# Nanobody substitutions against an ABM domain-containing protein

The target was an ABM domain-containing protein from a Dehalococcoidia bacterium, possibly one domain of a longer chain. Its site spanned helices, strands and a loop, mixing hydrophobic side chains with polar and acidic ones.

Target sequence: MPTTLWRLKVAADKQAEFERLTSQLVRDVAENEPESIFEYRRGVEDPLTYVLFLSFDDEQAFQRYSTADYHTGASGQIMECLAEAPVPDELERF

Starting nanobody: QVQLVESGGGLVQAGGSLRLSCAASGLISSNDVRGWFRQAPGKEREFVAAIWFNGFTYYADSVKGRFTISRDNSKNTQYLQMNSLKPEDTAVYYCAANPPFTFSFRRSIAYWGQGTQVTVSS

A model of the two together, with the target as the first chain:
């Protein structure tokens, strides 16, 4: 069950575009991978900090998401909204 | 499909420098992440450095300030400049490539090269 927490720092002038793009990506993932967990949260103390929690049923589901046009098309635009490299943490179910 | 080939490894004295290259063939993604990992004898493969298509970089603490990752997208090639080399940098170095937001320090669907040996003598 591939599971990752992403920490994202968004550029101040890109926040609205980031939220528009990520809201659409969440809908696309829900449609294409309905068994997945794919959720963004915004920092309360620093609203330019976001986390993405993603978890897929298996490696095959993760690979479908990873190479899907809806993901790769959106991810480039999302990267353009960031102020620095996104940071992953791999997680496992306990 | 995608093949990654490392070059530039070899034997170097402590304090010296070495530049690794990794040529990729085939299409990975226009938004990919390129990385370097290393594996010392008897140890697990560990992350060294990553560079996103847009130039963002990330380094392991053990190499920060000494190593520089770069990429030339027109040649589909990534590089690792290694300065101030230490005997503990001795390892087989692997290049890697991932689609965006699929990069991981441990678990990955990355494409891997076959490795190039770097040996740092004291």

Numbering runs sequentially along each chain, without an antibody scheme. All structures and binding effects described here were computed, and none was measured at the bench. Each mutant was built from and compared with the template, the best design up to that point.

## p.Phe53Ser and p.Phe103Leu

Together, p.Phe53Ser in CDR2 and p.Phe103Leu in CDR3 had a negative predicted effect. Phe53 had rested against target Met79, whereas the small, polar serine found no lasting partner. Either residue at position 103 only grazed target Trp6 and Pro88. Lost hydrophobic packing may have mattered, but neither substitution was isolated. Both were dropped.

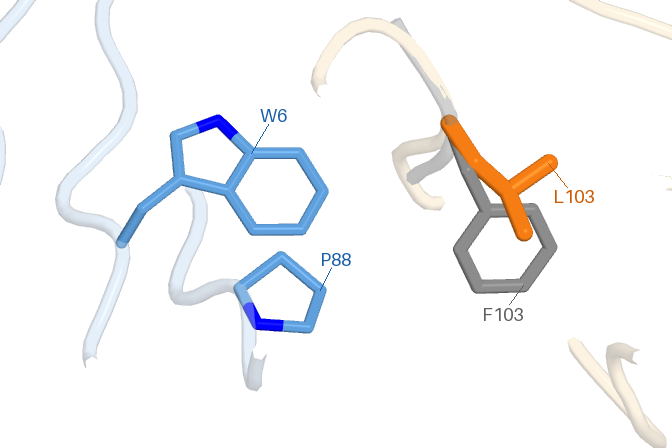
The p.Phe103Leu substitution beside target Trp6 and Pro88, with the old side chain gray, the new one orange and target residues blue. In every panel, a dashed line is a polar contact in that particular model; a bond that most other predictions lack is treated as absent in the text.

## p.Asn31Leu

The predicted effect of p.Asn31Leu in CDR1 was negative, so the template stayed. Asparagine had hydrogen-bonded to the backbone of target Thr72 and lain against Gly76. Leucine's side chain cannot make that bond, a possible cause, although the mutant could not be placed reliably on the target.

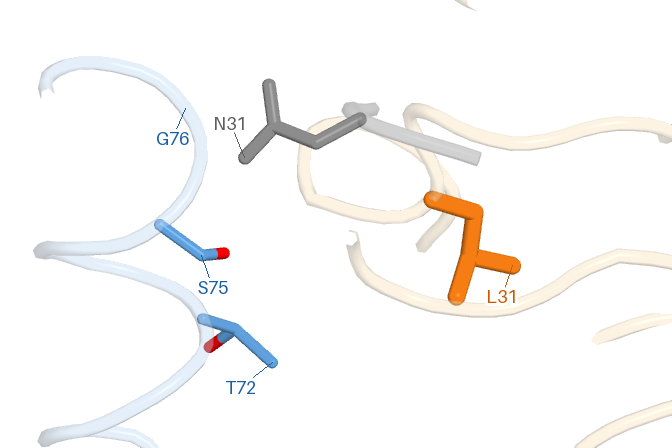
The p.Asn31Leu substitution with target Thr72, Ser75 and Gly76.

## p.Pro100Asn

In CDR3, p.Pro100Asn was predicted to be neutral and was not kept. Proline's backbone hydrogen bond to target His71 and packing against Ser75 gave way to a bond to the backbone of target Ser66 and contact with Thr72. Binder Phe101 lost target Trp6 and Ile78, while binder Thr102 and Ser108 gained contacts. These changes may have cancelled out.

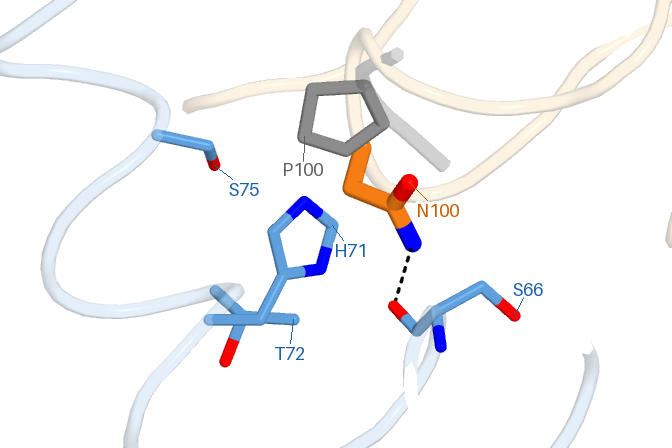
The p.Pro100Asn substitution with target Ser66, His71, Thr72 and Ser75.

## p.Tyr58Arg and p.Ala110Gln

Combining p.Tyr58Arg in CDR2 with p.Ala110Gln in CDR3 gave a positive predicted effect, and this mutant became the template. Neither old residue had engaged the target steadily. Arginine's long side chain now lay against target Pro88, while glutamine's amide reached target Gln63 and hydrogen-bonded to it. Either could explain the gain, which came despite lost hydrogen bonds to target Glu90.

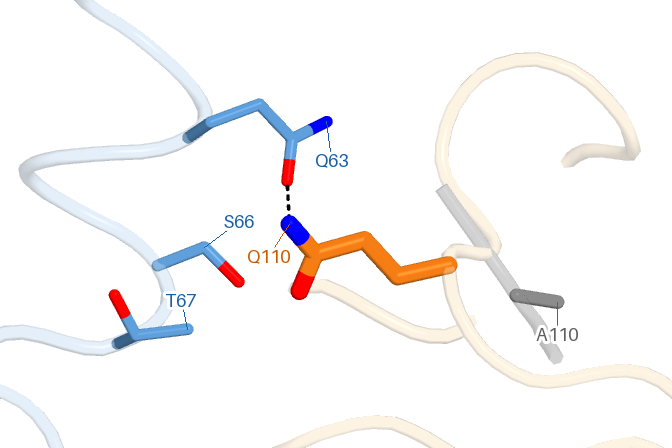
The p.Ala110Gln substitution with target Gln63, Ser66 and Thr67.

## p.Phe56Tyr and p.Phe103Arg

For p.Phe56Tyr in CDR2 with p.Phe103Arg in CDR3, the predicted effect was strongly negative, and both were discarded. Phe56 had covered target Met79 and the loop from Leu82 to Ala85, while Phe103 had skimmed target Trp6. A hydroxyl or a charge may be costly on such largely nonpolar surfaces, but no dependable model of the complex emerged to distinguish the two.

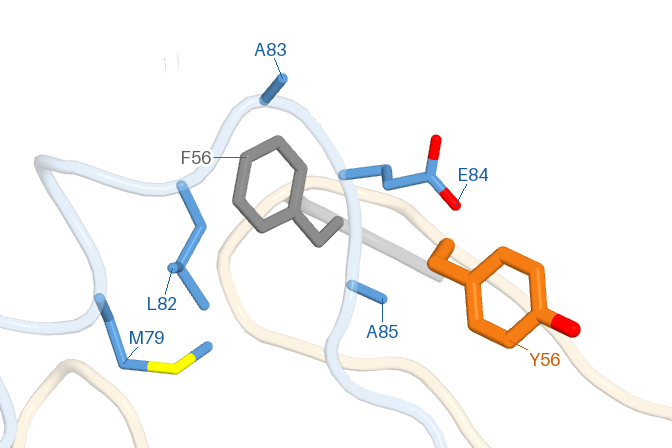
The p.Phe56Tyr substitution with target Met79 and Leu82 through Ala85.

## p.Arg58Tyr and p.Pro100Asn

The reversion p.Arg58Tyr, paired with p.Pro100Asn, had a negative predicted effect and was not adopted. Tyrosine met target Val87 instead of Pro88. Asn100 again exchanged a bond to target His71 for one to Ser66, and binder Phe101 lost its hold on target Trp6. Since p.Pro100Asn alone had been neutral, Arg58 may have been useful, though that comparison involved an earlier template.

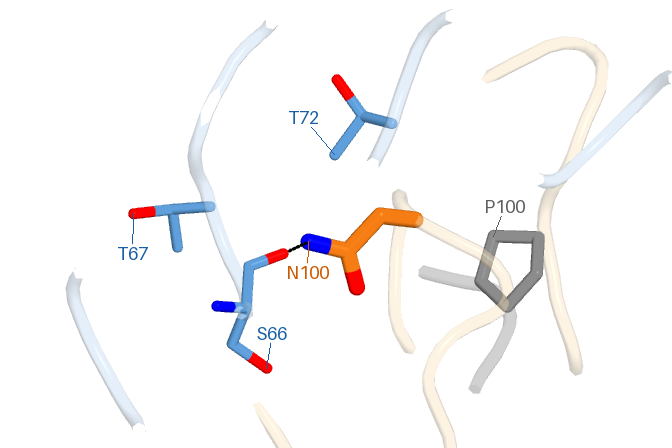
The p.Pro100Asn substitution with target Ser66, Thr67 and Thr72, the old binder overlaid on the new pose.

## p.Phe105Ile

On its own, p.Phe105Ile in CDR3 was negative in predicted effect and was set aside. The flat ring had stretched along target Pro88, Asp89 and Glu90, whereas branched isoleucine scarcely reached Glu90. Neighbouring binder Ser104 also lost its packing against target Trp6 and Pro88, suggesting that the ring's contacts were surrendered with little in return.

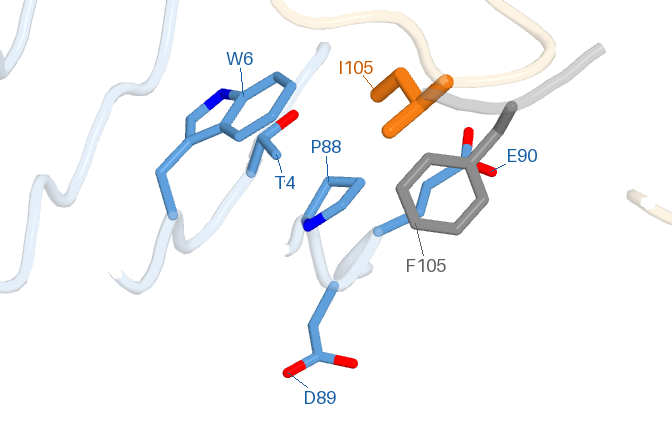
The p.Phe105Ile substitution with target Trp6, Pro88, Asp89 and Glu90.

## p.Phe105Tyr and p.Arg107Tyr

The CDR3 pair p.Phe105Tyr and p.Arg107Tyr made little predicted difference, leaving the template unchanged. Tyr105 lost target Pro88 and Asp89 but kept Glu90, adding a backbone hydrogen bond to it. Binder position 107 traded a salt bridge with target Glu59 for a backbone hydrogen bond to Gln63. The exchanges appeared to balance.

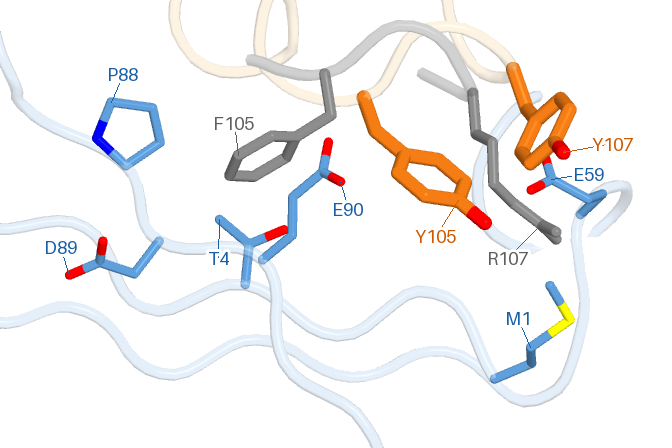
The p.Phe105Tyr and p.Arg107Tyr substitutions with target Glu59, Pro88, Asp89 and Glu90.

## p.Phe101Ala and p.Arg107Lys

Introducing p.Phe101Ala and p.Arg107Lys into CDR3 produced a strongly negative predicted effect, and neither was retained. Phe101 had nestled among target Trp6, Leu8, Ser75, Ile78, Met79, Leu82 and Pro86, with a backbone hydrogen bond to Trp6. Alanine merely brushed target His71 and Ser75. Emptying this hydrophobic pocket was the likeliest cause, but Lys107 also lost the salt bridge to target Glu59, and the two effects were not separated.

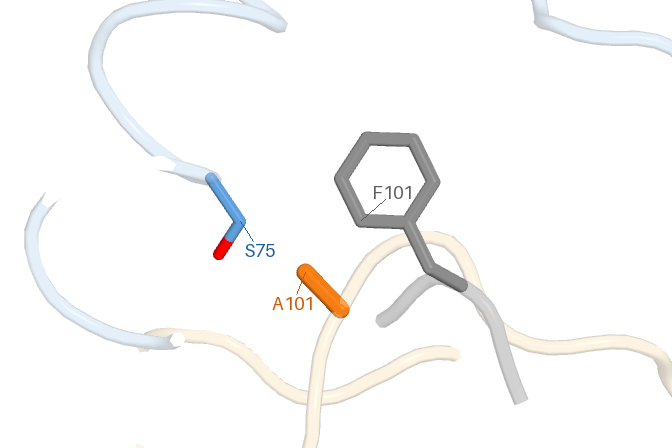
The p.Phe101Ala substitution with target Ser75, the old binder overlaid on the new pose.

## p.Phe105Ser

With p.Phe105Ser the predicted effect was positive, giving a new template. Serine kept only the contact with target Glu90, but binder Ser104 now packed against and hydrogen-bonded to that glutamate while retaining target Trp6 and Pro88. A small polar residue may have let its neighbour settle at this acidic spot in a way isoleucine had not.

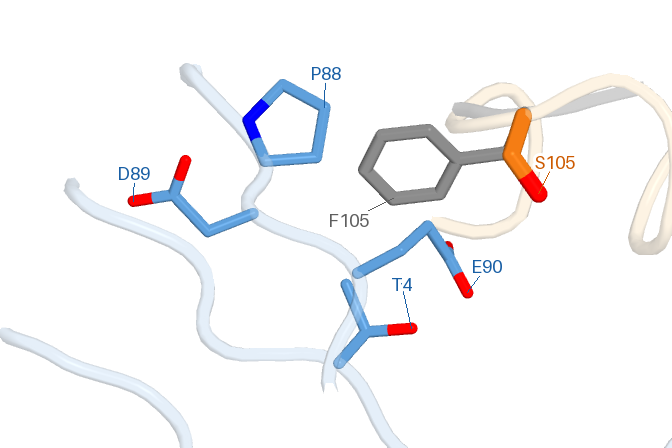
The p.Phe105Ser substitution with target Thr4, Pro88, Asp89 and Glu90.

## p.Arg107Tyr

Tested alone, p.Arg107Tyr had a neutral predicted effect and was not carried forward. In this template the arginine made only glancing contact with target Glu59, as did tyrosine, so there was apparently little to lose.

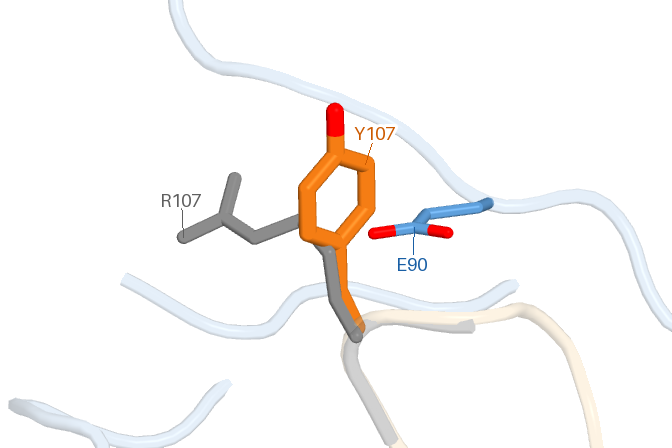
The p.Arg107Tyr substitution with target Glu90.

## p.Ser29Arg

The CDR1 substitution p.Ser29Arg had a negative predicted effect, so serine stayed. Both side chains lay against target Thr72, and the contacts did not explain the decline.

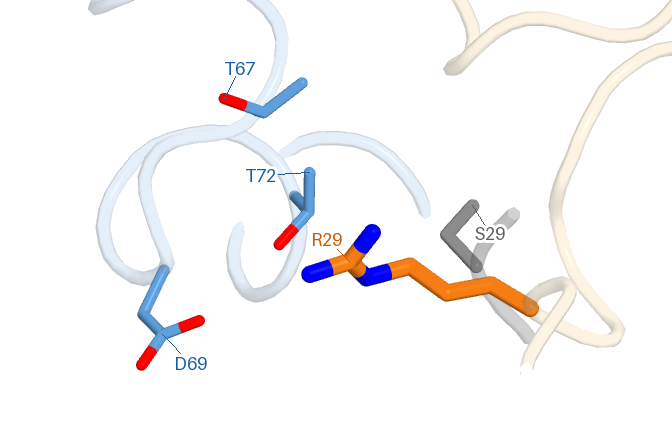
The p.Ser29Arg substitution with target Thr67, Asp69 and Thr72.

## p.Ile109Val

For p.Ile109Val in CDR3, the predicted effect was negative, and isoleucine remained. Neither residue held a steady target contact. At target Glu90, binder Arg107 gained a salt bridge and binder Ser104 lost its packing. Removing a methyl group may have shifted the loop, but the contacts gave no clear cause.

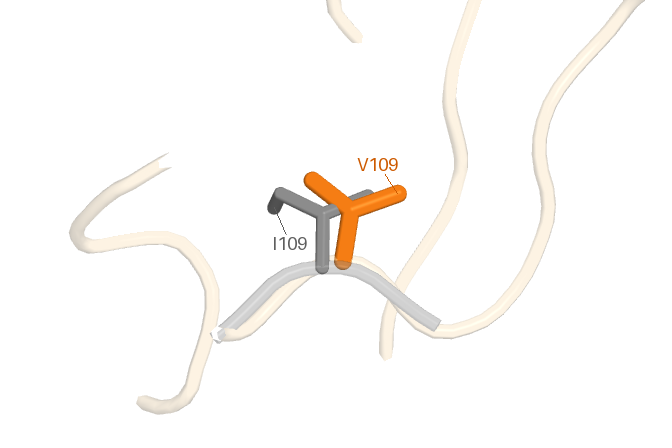
The p.Ile109Val substitution, with no target residue near enough to draw.

## p.Trp52Val

Shrinking a CDR2 side chain through p.Trp52Val had a positive predicted effect, and the mutant became the template. Valine kept tryptophan's contact with target Met79 but gave up Ala85 and Pro86, while binder Phe53 gained target Glu80. The smaller hydrophobic residue perhaps allowed the adjacent ring to sit closer.

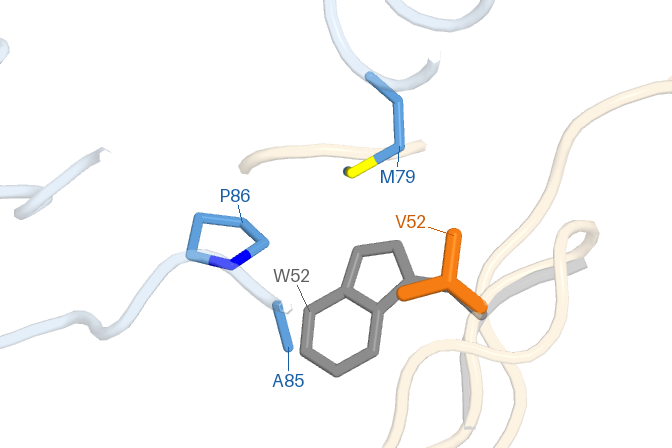
The p.Trp52Val substitution with target Met79, Ala85 and Pro86.

## p.Val52Trp and p.Phe103Leu

When p.Val52Trp was combined with p.Phe103Leu, the predicted effect was strongly negative, and the template stood. Tryptophan regained target Ala85 and Pro86, but binder Pro100 lost its backbone hydrogen bond to target His71. The drop exceeded the earlier gain from valine, suggesting that Leu103 also carried a cost, although its faint contact with target Trp6 did not show why.

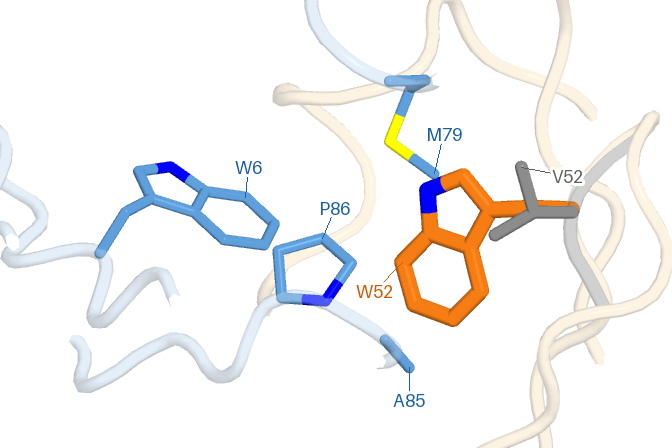
The p.Val52Trp substitution with target Trp6, Met79, Ala85 and Pro86.

## p.Arg107Tyr alongside Val52

Repeated on the Val52 template, p.Arg107Tyr was again neutral in predicted effect and was left out. Arginine and tyrosine each only skirted target Glu59, consistent with a peripheral position.

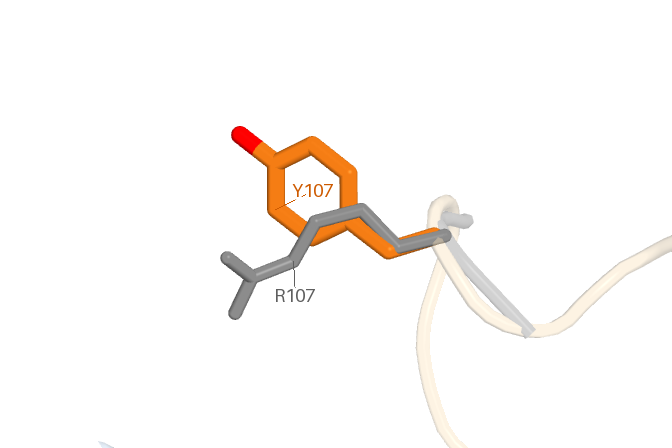
The p.Arg107Tyr substitution, with no target residue within drawing range.

## The resulting design

The best design carried p.Trp52Val, p.Tyr58Arg, p.Phe105Ser and p.Ala110Gln. Their combined predicted effect relative to the start was strongly positive, and the interface was modelled with confidence.

Final sequence: QVQLVESGGGLVQAGGSLRLSCAASGLISSNDVRGWFRQAPGKEREFVAAIVFNGFTRYADSVKGRFTISRDNSKNTQYLQMNSLKPEDTAVYYCAANPPFTFSSRRSIQYWGQGTQVTVSS

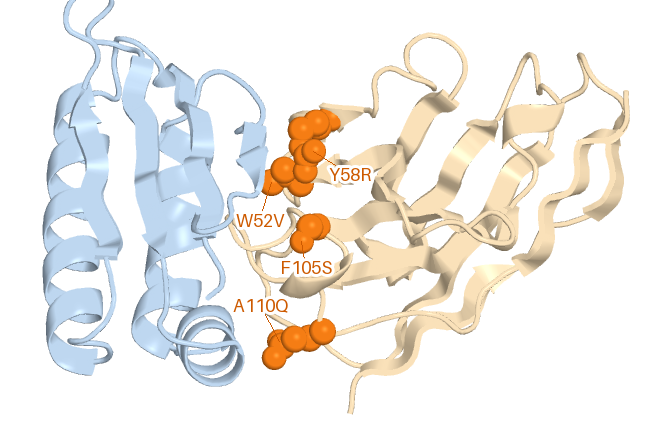
The whole final complex, with the target pale blue, the binder pale orange and side chains that differ from the start as orange spheres.

## What this target wants from a binder

The predictions favored a hydrophobic centre, with binder Phe101 filling the pocket around target Trp6, Leu8, Ile78 and Met79. Binder Phe53, Phe56 and a compact Val52 also gathered around target Met79. Beside this centre, they favored small polar residues at binder positions 104 and 105, facing target Glu90, and asparagine over leucine at binder position 31. Binder Arg58 and Gln110 helped as a pair, though only Arg58 kept a steady contact in the final model. Binder position 107 tolerated tyrosine, and position 100 tolerated asparagine in the starting design.

The predictions argued against binder Ile105, Arg29 and Val109. Every mutant that replaced binder Phe53, Phe56, Phe101 or Phe103 also fared worse, so these rings are best retained, with the caution that each was changed only alongside another substitution.